Mutating a minibinder against a carrier domain-containing protein

The target was a carrier domain-containing protein from Pseudomonadota, possibly just one domain of it.

Target sequence: MSMTTEQISQDLMTFLREEFPGQGNELTEEMNLLDDWFLDSLSIVDVVMFLESHFDIAVDRKDITGDNFHSVVALTRYVEQQING

Starting binder: MEMTEREKKLFMANILYELSRDYYSAPTKEGRKEKLEKILEELKEMKEEYPEDMKEIFDEMIEKVKERLEELEQ

Predicted starting complex, target first:
Amino acid sequence: MSMTTEQISQDLMTFLREEFPGQGNELTEEMNLLDDWFLDSLSIVDVVMFLESHFDIAVDRKDITGDNFHSVVALTRYVEQQING
Amino acid sequence: MEMTEREKKLFMANILYELSRDYYSAPTKEGRKEKLEKILEELKEMKEEYPEDMKEIFDEMIEKVKERLEELEQ
């Protein structure tokens, strides 16, 4: 239980802003990454790999869903569950 | 029965992630390019095995991978 929700969220925000600099400046925690933001299928894979490497978790393929991936808020909740599980 | 844009995006992400799982790449520009090139080759092979009405989704994935490769070249 070493990482807080805020730390997880901030790390995700930093990653997304750095990987997508043209559009990352407009990113908010609530913004829909799948419908309104610019994440495409390949960018979602980048996010999965970041989650696994940075937070040292294993992302099950069945967890790559809209409920888990639609926003930084959702991703933060997913990561917290996997770490604290 | 028709996939929404969100459902299609997630379907493609699942395929792309599955293809990338078996390949370790260094967290470098060169490692990422090599991985994308392998994924591109596999997508082309998979496309030939899928029904005609599914080939368009593979063409979209192929285009995304090509775009990413082009971005990395810059």

Nothing was measured in the lab: every structure and outcome here is a computational prediction.

1. N14->Q outperformed the starting binder in silico and became the working design. On the binder's first helix, asparagine had hydrogen-bonded to target R61. Glutamine gave up that bond but still lay against R61, and it also reached target I64, bonding to its backbone. The extra methylene probably brought the amide to a less mobile partner.

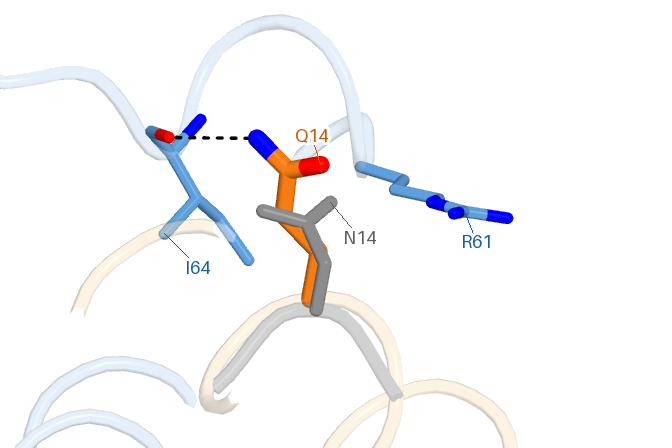
N14->Q beside target R61 and I64, with the old side chain gray, the new one orange and target residues blue. Only one of the repeated predictions is pictured each time, with dashes for its possible hydrogen bonds; only those that persist from model to model count as bonds in the text.

2. K9->M underperformed the working design. This first-helix lysine had hydrogen-bonded to the backbone of target loop residues L34 and L39. Methionine still packed into the site but made neither bond, suggesting that the loop favored an ammonium group over hydrophobic contact alone.

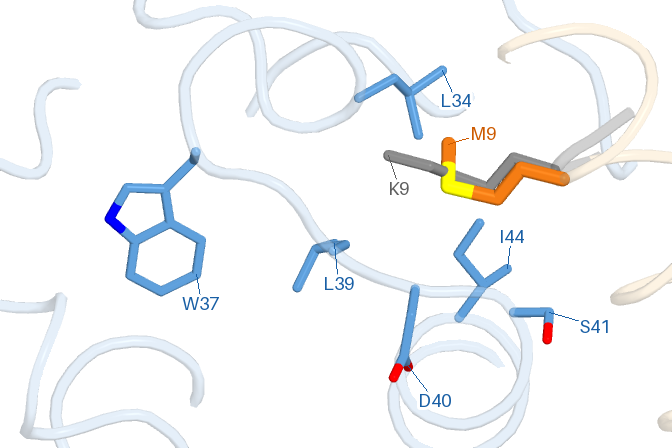
K9->M among target L34, L39, D40, S41 and I44.

3. M46->L + K64->L outperformed the working design, and both were kept. On the third helix, L64 retained the lysine's contacts with target D40 and L42 without its salt bridge to D40, while binder K9 gained a backbone hydrogen bond with target S41. Position 46, on the second helix, made no steady contact either way. The bridge seemed dispensable, though neither mutation could be credited alone.

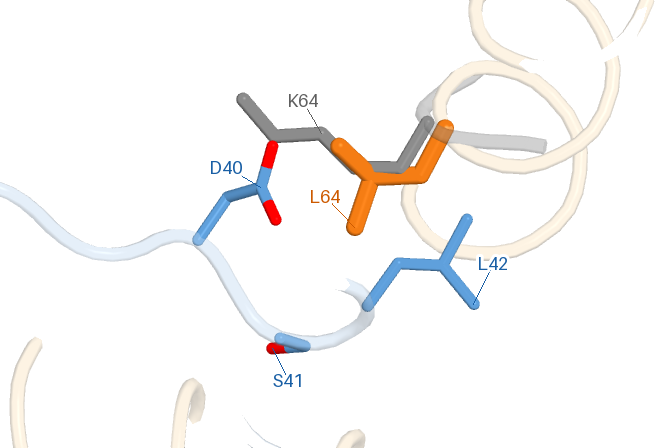
K64->L near target D40, S41 and L42.

4. S20->P + R68->Q underperformed by a wide margin, and the binder could no longer be placed reliably. S20 had only grazed target V45 and M49, but proline may have distorted the first helix. On the third, R68 had rested on target L42 and paired with D46, a salt bridge glutamine cannot make. Either mutation could have been responsible.

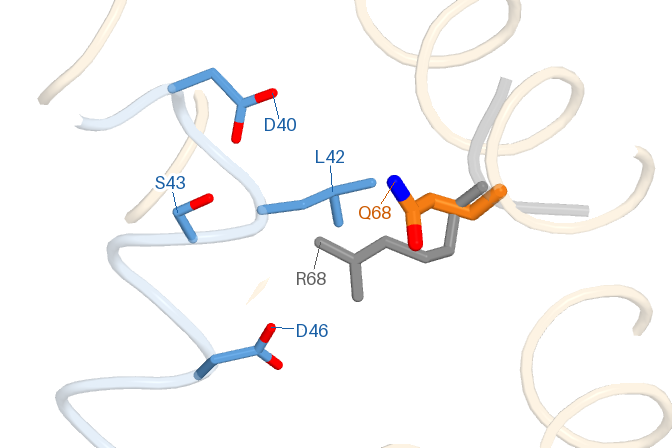
R68->Q with target D40, L42, S43 and D46.

5. With E5->P + M12->Q + L72->V, the mutant outperformed the working design and replaced it. Q12 lay against target S41 as methionine had, perhaps offering the serine a more suitable polar neighbor. Positions 5 and 72, near the binder's ends, had no steady target contact. Binder K9 traded its bond with target S41 for packing, while binder Y17 and Y24 gained contacts with target R61 and V45, respectively. The individual contributions remained unresolved.

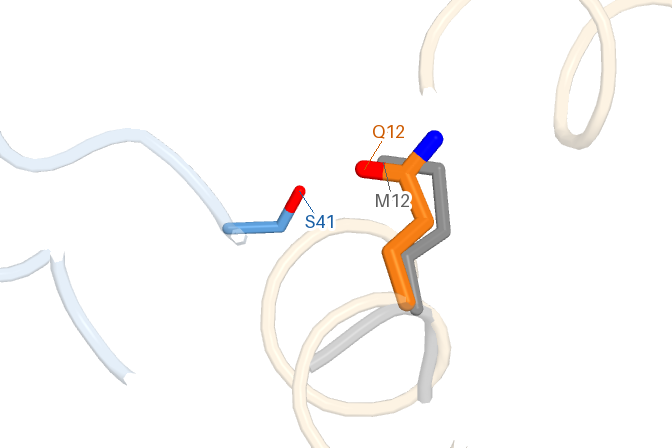
M12->Q next to target S41.

6. L10->I performed on a par with the working design and was not kept. The first-helix side chain held on to target I64 and T65 but exchanged L34 for G66. Binder Q12 gained a hydrogen bond to target S41, and binder Y17 stopped packing against target E52, so gains and losses may have cancelled.

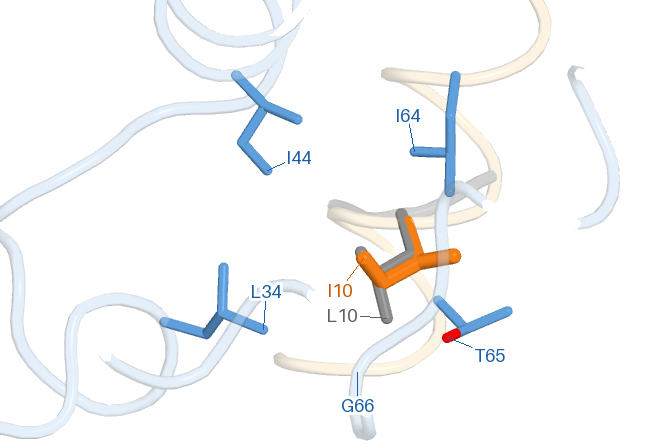
L10->I among target L34, I44, I64, T65 and G66.

7. P27->K made no appreciable difference and was left out. Neither residue at this loop position engaged the target steadily. Binder Y24 lost its bond to the backbone of target D46, and binder L64 its contact with target L42, apparently at little cost.

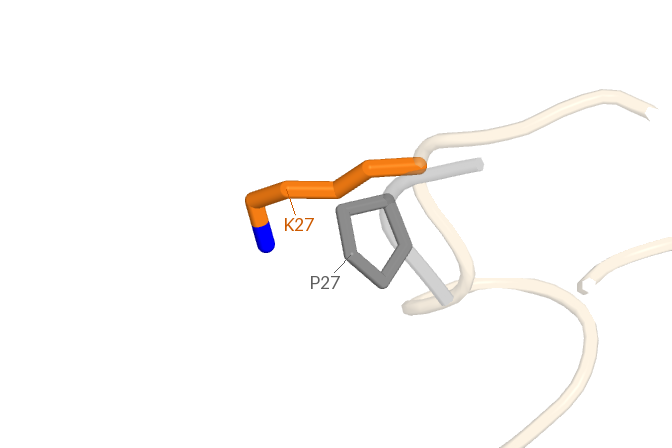
P27->K, with no target residue close enough to draw.

8. The S20->T + E60->D mutant underperformed. Threonine brushed target V45 and M49 just as serine had, and position 60, on the third helix, still lacked a steady partner. The contacts did not explain the loss, although both new residues generally favor helices less than those they replaced.

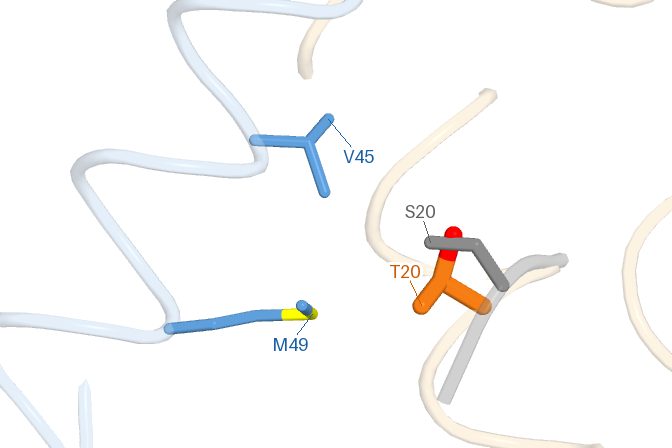
S20->T near target V45 and M49.

9. A13->D + Y24->F underperformed severely, leaving no trustworthy model of the complex. On the first helix, A13 had nestled against target S41 and I44, where a buried charge would probably be costly. Y24 had lain across target V45, D46 and M49, hydrogen-bonding to both the side chain and backbone of D46, and phenylalanine lacks the hydroxyl for that. The two effects could not be separated.

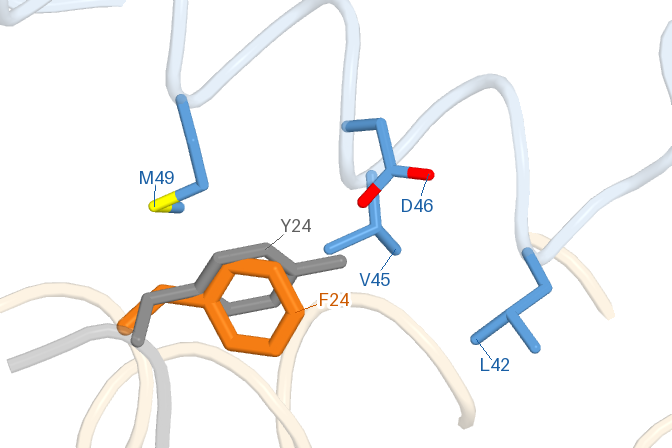
Y24->F with target L42, V45, D46 and M49.

10. Together, A13->I + Q14->E + R21->G underperformed the working design. I13 still met target S41 and I44, but binder K9 lost its packing against target L39 and I44, possibly through crowding. E14 kept none of glutamine's steady contacts, perhaps because a carboxylate cannot donate a hydrogen bond to the backbone of target I64. Position 21 still skimmed target M49, though glycine may have loosened the first helix.

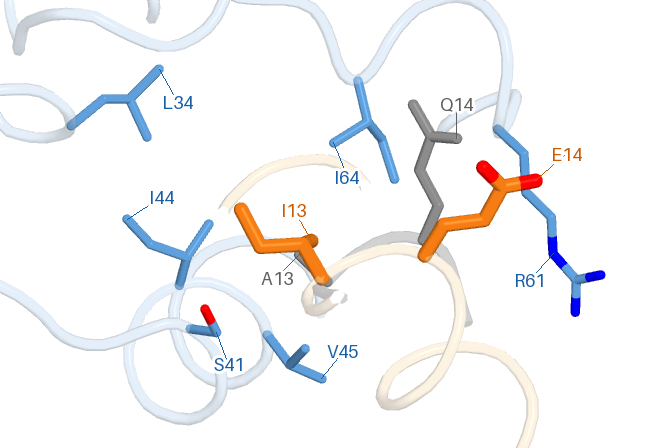
A13->I + Q14->E with target S41, I44, R61 and I64.

11. M61->N came out about level and was not adopted. On the third helix, asparagine turned a glancing contact with target S41 into a hydrogen bond, and binder E18 formed a salt bridge with target R61. Lost packing may have offset these gains: binder K9 and Q12 eased off target S41, and binder Y17 off target E52.

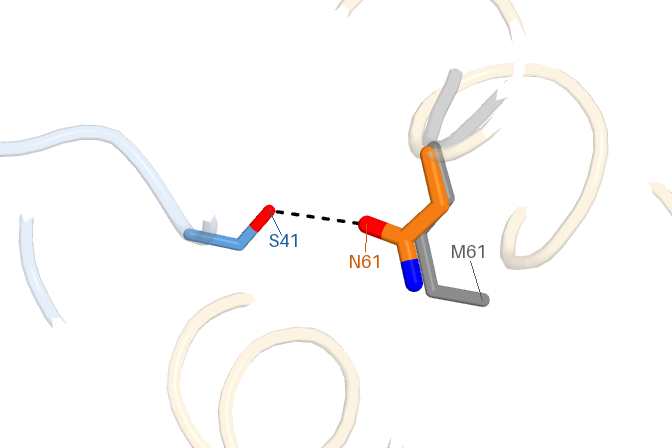
M61->N beside target S41.

12. M1->L + L10->I roughly matched the working design, which stayed unchanged. I10 again swapped target L34 for G66, with the same shifts at binder Q12 and Y17 as in mutant 6. The N-terminal mutation made no steady contact and appeared neutral.

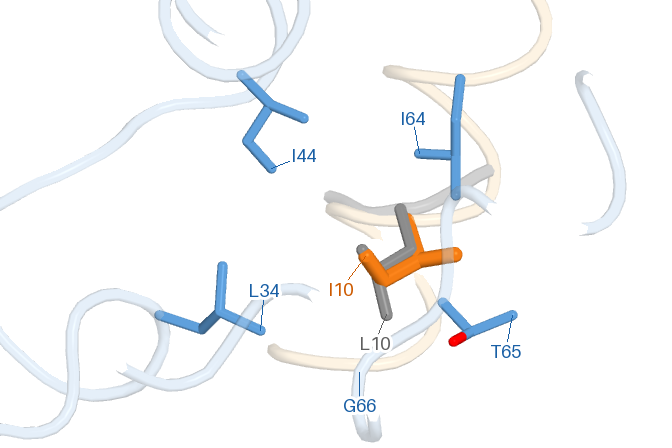
L10->I in the double mutant, with target L34, I44, I64, T65 and G66.

13. Q12->F + E18->F + R21->Y underperformed badly. The three first-helix aromatics kept their predecessors' target partners: S41, R61 and, marginally, M49. However, binder L16 lost target S41, and binder Y17 lost its bond to the backbone of target V59. The rings may have shifted the helix without finding any new surface to cover.

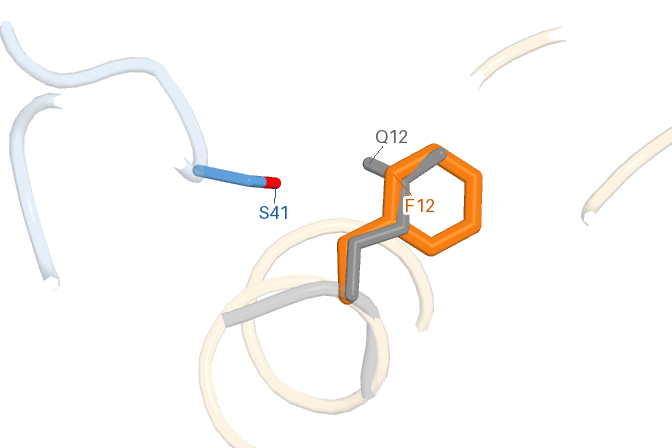
Q12->F next to target S41.

14. For K9->V + A13->L, the underperformance was large. Valine, short and nonpolar, lost lysine's bonds to the backbone of target L34 and L39 and scarcely reached the surface. L13 left target S41 and spread over I44, V45 and I64. Whatever that hydrophobic contact offered, it probably could not replace the lysine.

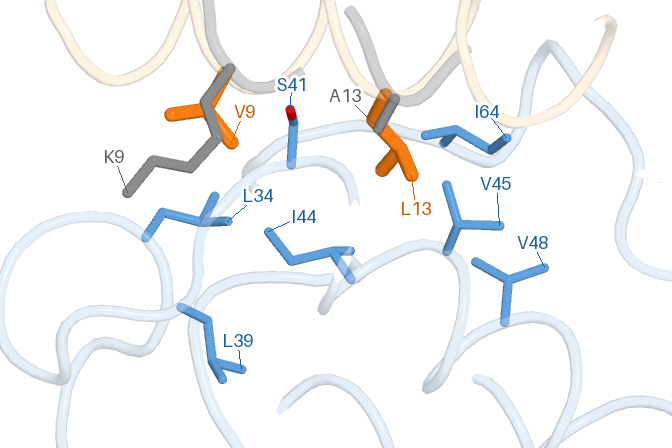
K9->V + A13->L among target L34, L39, S41, I44, V45 and I64.

15. K9->Y + R21->E + R68->Y also underperformed heavily. Y9 touched only target D40, E21 lost a faint contact with target M49, and Y68 held neither target L42 nor D46. Binder Y17 and Y24 shed contacts too. Removing three positive charges and adding a negative one probably suited this aspartate-bearing face poorly.

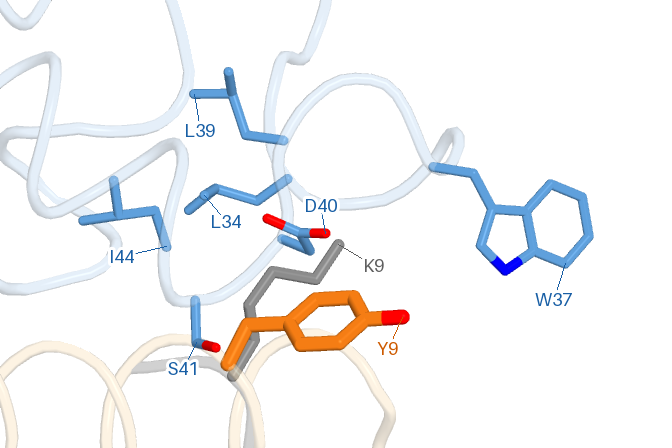
K9->Y among target L34, L39, D40, S41 and I44.

16. Q12->E + L16->V greatly underperformed the working design. E12 hydrogen-bonded to target S41, but may have brought its charge too near target D40. On the same helix, V16 kept target L42 and exchanged S41 for V45, and its shorter, branched side chain may have fitted less well. Binder L64 also lost target D40, and binder Y24 its bond to the backbone of target D46. Neither mutation was tested alone.

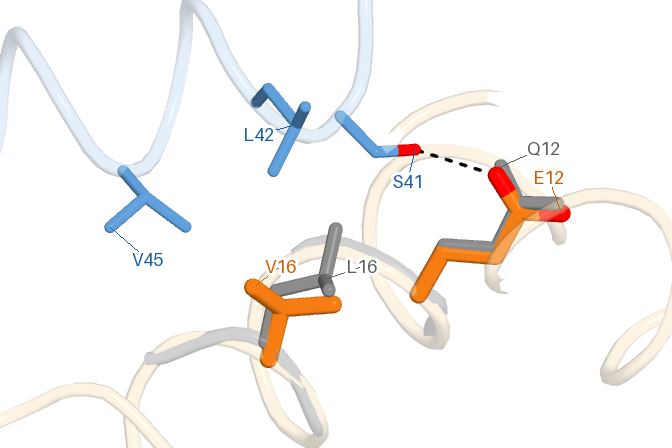
Q12->E + L16->V with target S41, L42 and V45.

The best design was mutant 5, carrying E5->P + M12->Q + N14->Q + M46->L + K64->L + L72->V. It far outperformed the starting binder in silico, and its interface was predicted with confidence.

Final binder: MEMTPREKKLFQAQILYELSRDYYSAPTKEGRKEKLEKILEELKELKEEYPEDMKEIFDEMIELVKERLEEVEQ

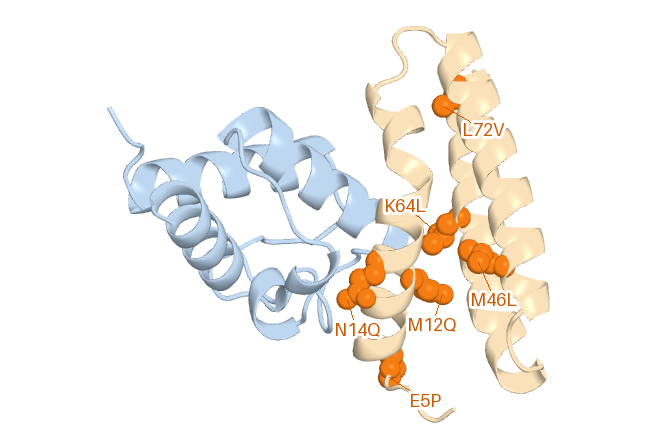
The final complex, with the target pale blue, the binder pale orange and side chains that differ from the start as orange spheres.

Against this target, the predictions favored a helix with a hydrophobic center and polar anchors around it. Binder L10, A13, L16 and Y17 covered target L34, L42, I44, V45, V48 and I64, with Y17 also bonding to target E52 and the V59 backbone. The best-supported preferences, each isolated by a single mutation, were lysine at binder position 9 and glutamine at 14, both hydrogen-bonding to the target's backbone. Binder R6 paired with target D35, and binder Y24 and R68 converged on target D46. Position 10 accepted leucine or isoleucine, and the best design had neutral glutamine at 12 and leucine at 64.

The predictions argued most directly against replacing binder K9. On the weaker evidence of combined mutations, they also disfavored bulk or charge at 13, acids at 12 or 14, shortening L16, losing R68 or the Y24 hydroxyl, loading the first helix with extra aromatics, and putting proline or glycine at 20 or 21, respectively.